Designing a minibinder against a probable chorismate pyruvate-lyase

How can a small helical protein grip a surface where greasy valines, prolines, a methionine and a tryptophan lie among a charged arginine and polar backbone groups? That is the problem posed by this site on a probable chorismate pyruvate-lyase from Nitrosomonadaceae. All structures and binding outcomes here are computed predictions, not measurements.

The target sequence: MKANPPLAWHPVPVSAPVNLRWWLMHQESLTRLLQAHCEHFRVEPVFQTLATACIDELEVMNLRRQNQVLVREVYLRCNETPVVFAHSIVKKEHLRGAWRGLSRLGNRSLGTMLFTNPLIQRTPLAFKKLKPHHPLFERACKQLQMRPINLWARRSLFILLRQPILVTEVFLPAIHQL

The 71-residue starting binder: MALEDLIKFAKKFTKKELIEVFEQFIKYTKKYKNYFKDKTEEELIDYFYLSLHAYKQNYGLKKLFEELVKQ

Structure prediction before any mutation:
């Protein structure tokens, strides 16, 4: 038994709905894009704690299962409706290096910080259709009134001083209404 | 997908790159013409946008189109 299809993230979101693919493949700041499509945009932090990473984050972040990361999770809200669930992880030791101050970000947008610093390099986006058994699916759905069958997510590394942060964005059903 | 969004994204490519993607797009839409014959102009714009994205990701258009037609 050697197959790991549940762990795979894909470079192209072929099976995603057409209008969702536009959001998924957008190369620039999602925060700025949402601000342009919303009258009232807000970041709501809901979780920020040292924890272990999801199993499909271990290889891309060069982590062992027991290594600790700072996990930051927020909802991005349009007119108070959650449209994106963002899940970010960074190695604990990098909070005293390139990502100093991340733990004090509060309700400010991580995306704004990531896209205004020219020294930050971003890896290509990868995509996944999340099924209910995926740990981020359950976390993303906590504030939803109706549970979808699946959710589409994208992720990339942002690298500063060779220190990565992995940002995963789970697109929620309300995004289709924007 | 608006045509305006495609044009904006295409500006991130060189002329040589756009020609390569367009030639492959035409090649594969002809190869799979039974799949593409009923697609609207808007859907074809979306498929070309997806082809540009795949090119940027170093994802082969052969593989992309094989996956598209299997759906």
């Amino acid at each position: 038994m050697k197959a790991n299809p549940p762990l795979a993230w894909h470079p192209v979101p072929v099976s995603a709905p057409v209008n969702l693919r536009w959001w998924l493949m957008h190369q620039e700041s999602l925060t700025r894009l949402l601000q342009a499509h919303c009258e009232h945009f807000r970041v709501e932090p809901v979780f920020q704690t040292l924890a272990t990473a999801c199993i499909d984050e271990l290889e891309v972040m060069n982590l062992r299962r027991q290594n600790q990361v700072l996990v930051r999770e927020v909802y991005l809200r349009c007119n108070e409706t959650p449209v994106v669930f963002a899940h970010s992880i960074v190695k604990k030791e990098h909070l005293r290096g390139a990502w100093r101050g991340l733990s004090r970000l509060g309700n400010r947008s991580l995306g704004t910080m990531l896209f205004t610093n020219p020294l930050i390099q971003r890896t290509p986006l990868a995509f996944k259709k999340l099924k209910p058994h995926h740990p981020l699916f359950e976390r993303a759905c906590k504030q939803l009134q109706m549970r979808p069958i699946n959710l589409w997510a994208r992720r990339s590394l942002f690298i500063l001083l060779r220190q990565p942060i992995l940002v995963t964005e789970v697109f929620l059903p309300a995004i289709h209404q924007l | 997908m608006a045509l305006e969004d495609l044009i904006k994204f295409a500006k991130k490519f060189t002329k040589k790159e756009l020609i390569e993607v367009f030639e492959q797009f035409i090649k594969y839409t002809k190869k799979y013409k039974n799949y593409f014959k009923d697609k609207t102009e808007e859907e074809l714009i979306d498929y070309f946008y997806l082809s540009l994205h795949a090119y940027k990701q170093n994802y082969g258009l052969k593989k992309l189109f094989e996956e598209l037609v299997k759906q």

Each design mutates the running best, which is initially the starting binder. Mutated residues always belong to the binder.

L50, in the binder's fourth helix, rests against target V12, R21 and M25. Would L50P make the binder better? Probably not; it looks far worse, with no reliable bound arrangement. Proline lacks a backbone hydrogen-bond donor and likely distorts the helix while giving up leucine's packing.

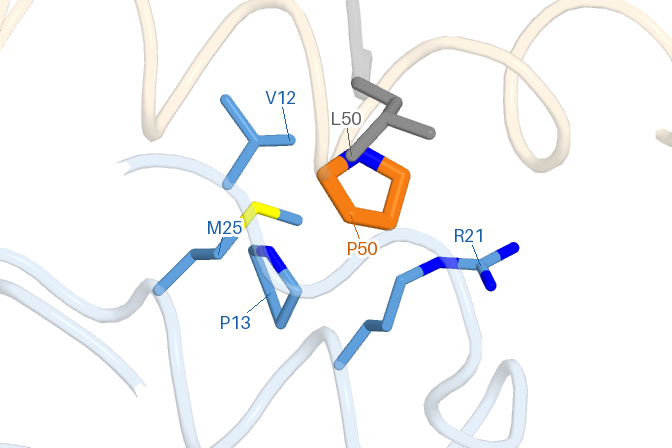
L50P is overlaid on the earlier pose near target V12, R21 and M25, with the old side chain gray, the new orange and the target blue. The close-ups each come from a single predicted structure, whose polar contacts are dashed; the text counts only contacts that most of the models share.

Binder H53 hydrogen-bonds to the target's P11 backbone and touches V12, M25 and F127. How would H53E change engagement with the target? It greatly weakens predicted engagement, leaving the binder's placement uncertain. A carboxylate probably suits these nonpolar neighbors poorly, and it cannot donate a hydrogen bond to a backbone carbonyl.

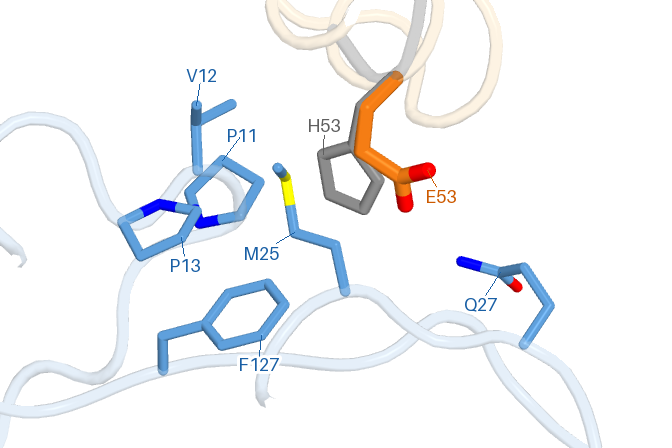
H53E is overlaid on the earlier pose near target P11, V12, M25 and F127.

Binder D46 touches target V18 and forms a salt bridge with R21, while L50 covers target V12, R21 and M25, and L68 meets target V14. Would D46E, L50I and L68M together compromise the binder's hold? Yes, likely severely. No convincing complex emerges. Even conservative swaps may spoil a close fit, though none can be blamed individually.

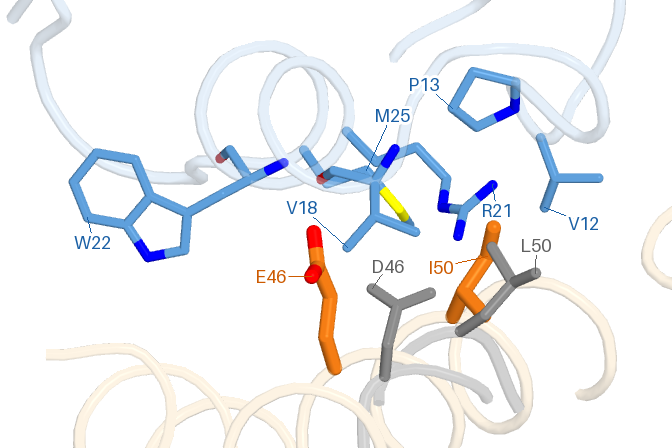
L50I and D46E appear with target V12, V18, R21 and M25.

Binder M1 lies against target W22. Would M1D improve the binder? Probably not; it looks worse, and the binding mode becomes unclear. A short, charged side chain presumably covers tryptophan less well than flexible, nonpolar methionine.

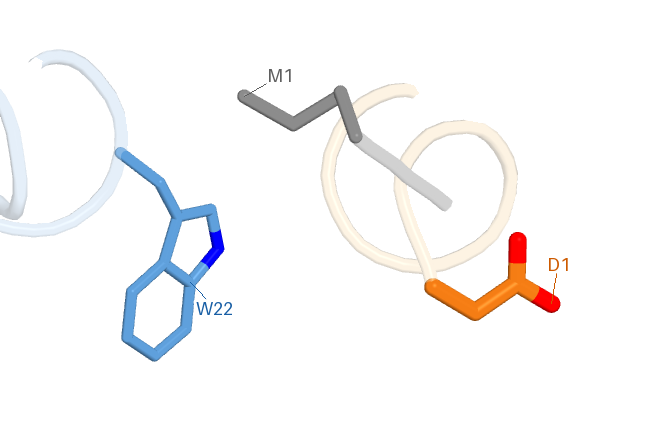
M1D is overlaid on the earlier pose beside target W22.

D5, in the binder's first helix, touches target W22 and hydrogen-bonds to it. How would D5Q change engagement? It leaves predicted engagement about the same and is not kept. Glutamine makes both contacts too, suggesting that they do not need a negative charge.

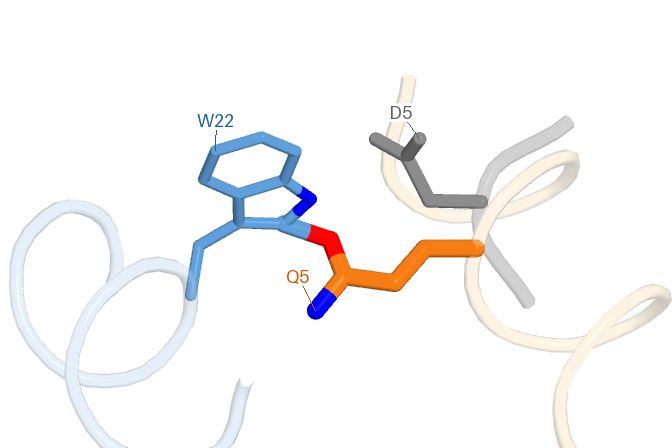
D5Q appears beside target W22.

Binder Y49 leans on target M25, A54 grazes target V12, and Q57 touches target P11 and hydrogen-bonds to the backbones of P11 and L125. Would Y49M, A54V and Q57N loosen the hold? Yes, probably a great deal. The binder can no longer be placed reliably. Losing a ring, adding bulk or shortening the amide's reach could each contribute.

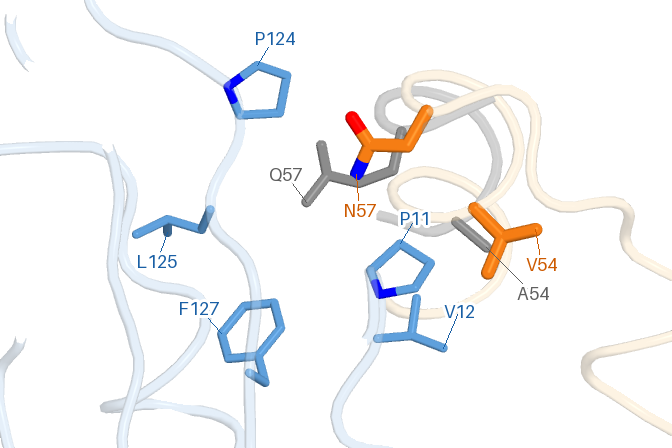
Q57N and A54V appear with target P11, V12 and L125.

Binder D46 still touches target V18 and pairs with the charge of R21. Would D46S make the binder better? Probably, yes, and it becomes the running best. Serine keeps the V18 contact and hydrogen-bonds to R21. Elsewhere, binder M1, Y49 and L50 gain contacts with target H37, W22 and P13, respectively. A smaller side chain may let the binder settle more snugly, outweighing the lost salt bridge.

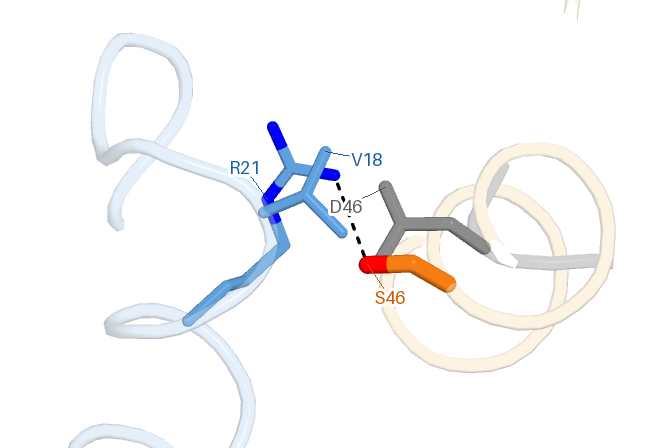
D46S appears with target V18 and R21.

Binder Q57 rests on target P11 and hydrogen-bonds to the P11 and L125 backbones. How would Q57R change engagement? It strengthens predicted engagement and joins D46S in the running best. Arginine preserves those contacts and reaches target P124, while binder Y59 picks up target V14. The longer side chain probably adds packing while still donating hydrogen bonds.

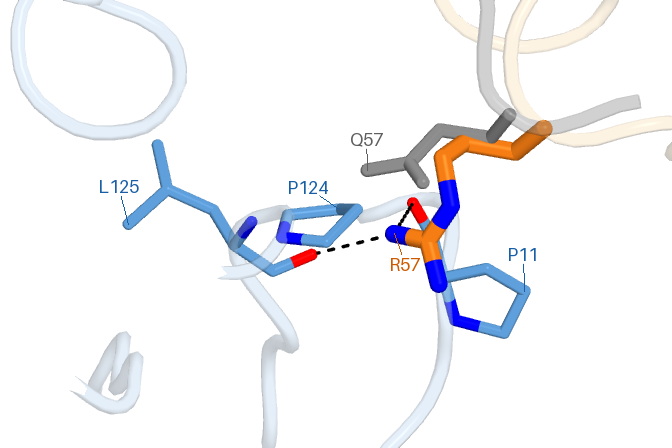
Q57R appears with target P11, P124 and L125.

Binder S46 hydrogen-bonds to target R21. Would S46V compromise the hold? Yes, a large loss is predicted, with no dependable bound structure. Valine's side chain cannot make that hydrogen bond, and its branching may crowd the interface.

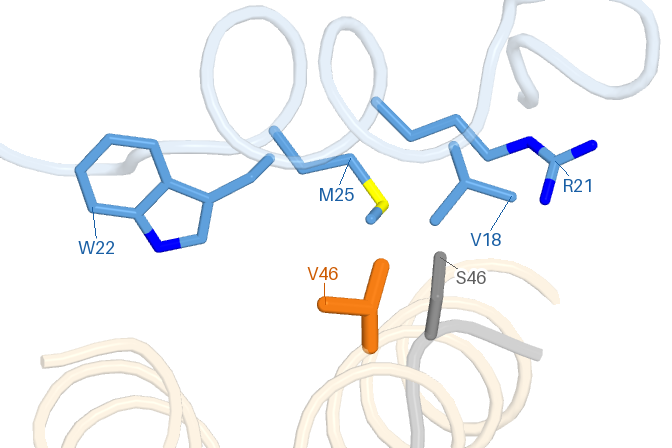
S46V appears with target V18, R21, W22 and M25.

Binder Y49 now touches target W22 and M25 and hydrogen-bonds to the M25 backbone. In the binder's fifth helix, L64 contacts target V14 and E67 just brushes it. Would Y49H, L64M and E67I make a better binder? Probably not; it looks worse. M64 and I67 both meet target V14, but H49 retains only its packing against M25. Binder A2, D5 and F9 lose contacts with target W22, H26 and Q27, respectively, although D5 gains a hydrogen bond to W22 and S46 meets target V18. Losing tyrosine's reach is a plausible cause, but it is not tested alone.

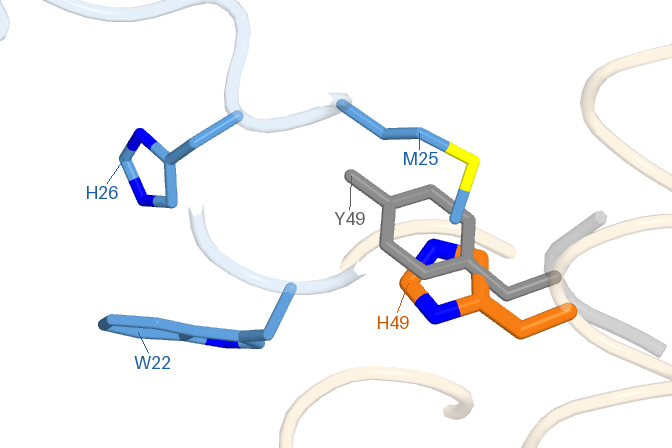
Y49H appears with target W22, M25 and H26.

Binder Y47 lies against target R21. How would Y47Q change engagement? It weakens engagement in the prediction. Glutamine scarcely reaches R21. Binder S46 gains contact with target V18, but D5 and Y49 lose hydrogen bonds to target H26 and M25, and F9 leaves target Q27. An aromatic ring probably offers arginine a broad surface that helps steady the wider interface.

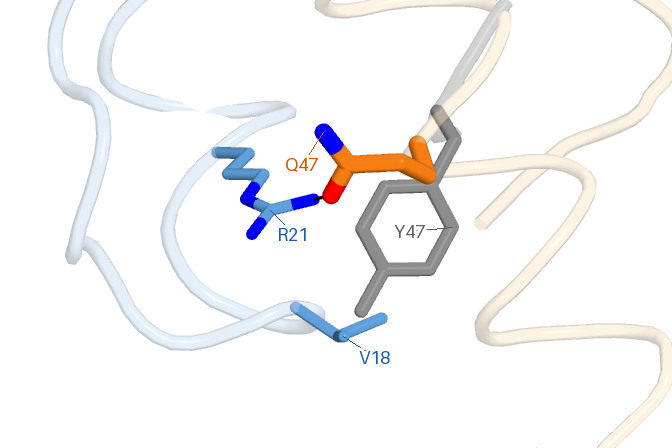
Y47Q appears with target V18 and R21.

Binder A2 touches target W22, S46 hydrogen-bonds to target R21, and L68 meets target V14. Would A2I, S46M and L68I undermine the hold? Yes, likely by a wide margin. No trustworthy complex is found. Replacing the small, polar serine echoes S46V, though the other mutations may share responsibility.

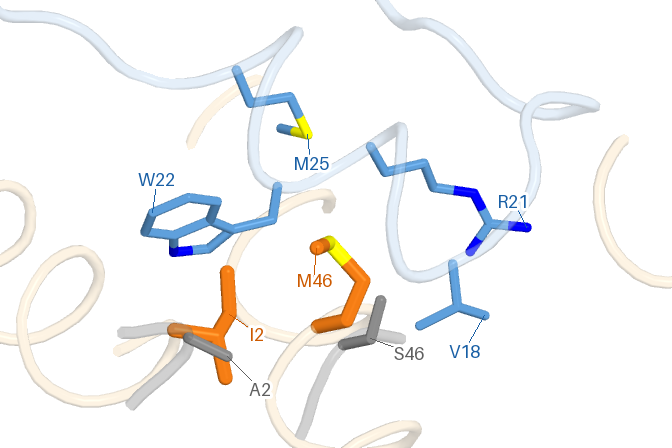
S46M and A2I appear with target V18, R21, W22 and M25.

Binder A2 contacts target W22, while H53 bonds to the target's P11 backbone amid V12, M25 and F127. Binder Q71 hydrogen-bonds to the target's V14 backbone and touches S15. Would A2M, H53E and Q71V improve the binder? Probably not; it looks far worse, and its position on the target is unresolved. H53E, already damaging alone, may be enough to explain this.

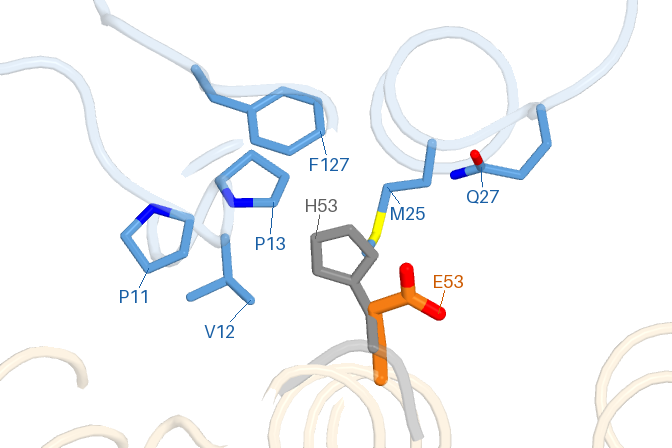
H53E appears with target P11, V12, M25 and F127.

Binder A2 and Y47 rest on target W22 and R21, respectively, and Q71 meets target S15 and the V14 backbone. How would A2G, Y47F and Q71E change engagement? They strengthen predicted engagement, and all enter the running best. F47 still lies against target R21, suggesting that tyrosine's hydroxyl is dispensable. G2 only grazes target W22, and E71 keeps target S15 but loses the backbone hydrogen bond. Binder D5 also loses its bond to target H26. These contacts do not explain the gain, and no single mutation can take credit.

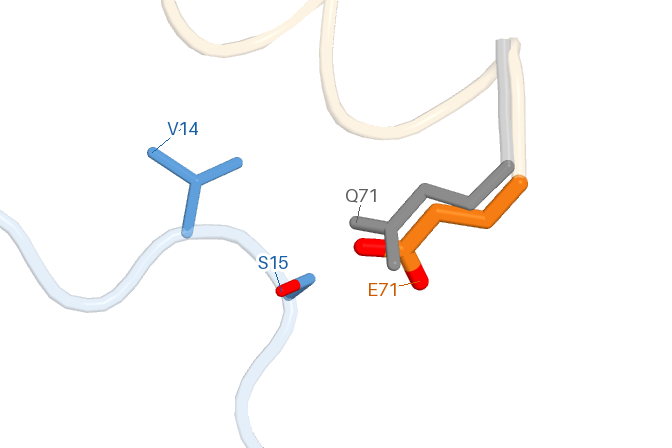
Q71E appears with target V14 and S15.

N34, in the binder's third helix, makes no lasting contact with the target. Would N34D compromise the hold? Unlikely; the predicted hold stays about the same, and the mutation is not kept. Aspartate makes no steady contact either, so its charge probably matters little here.

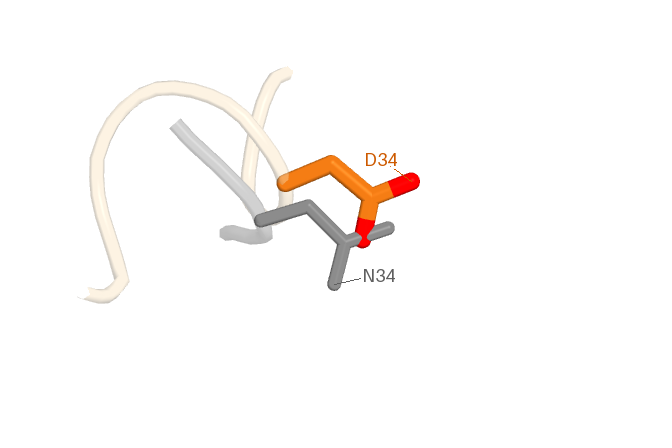
N34D appears with no target residue close enough to draw.

Binder G2 only skims target W22. Would G2L make the binder better? Probably not; it looks worse. Leucine does pack against W22, and binder D5 gains a hydrogen bond to it, but binder I45 loses contact with that ring. Added bulk may disturb a more favorable arrangement around the tryptophan.

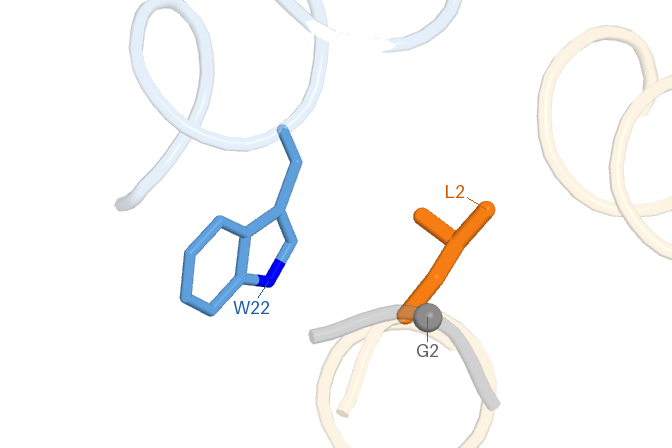
G2L appears beside target W22.

The overall best design carries A2G, D46S, Y47F, Q57R and Q71E. It is predicted to be far better than the start, with a confidently modelled interface.

Its sequence: MGLEDLIKFAKKFTKKELIEVFEQFIKYTKKYKNYFKDKTEEELISFFYLSLHAYKRNYGLKKLFEELVKE

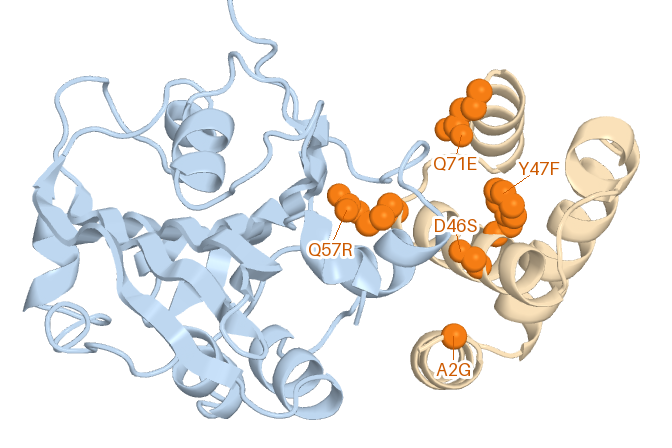
The whole final complex shows the target in pale blue and the binder in pale orange, with side chains that differ from the start as orange spheres.

The predictions favor an interface built on the binder's fourth helix. Near target R21, they prefer a small hydrogen-bonding serine at 46 and an aromatic ring at 47. They favor keeping L50 and H53 over target V12 and M25 and, less certainly, Y49 against target W22 and M25. At 57 they prefer arginine, a long donor that reaches the target's P11 and L125 backbones. On the flanks, nonpolar M1 covers target W22, while Y59, L64 and L68 surround target V14. Position 2 seems best kept small, whereas D5Q and N34D make little difference. The predictions argue against proline at 50, negative charge at 1 or 53, glutamine at 47, and larger greasy side chains at 2 or 46.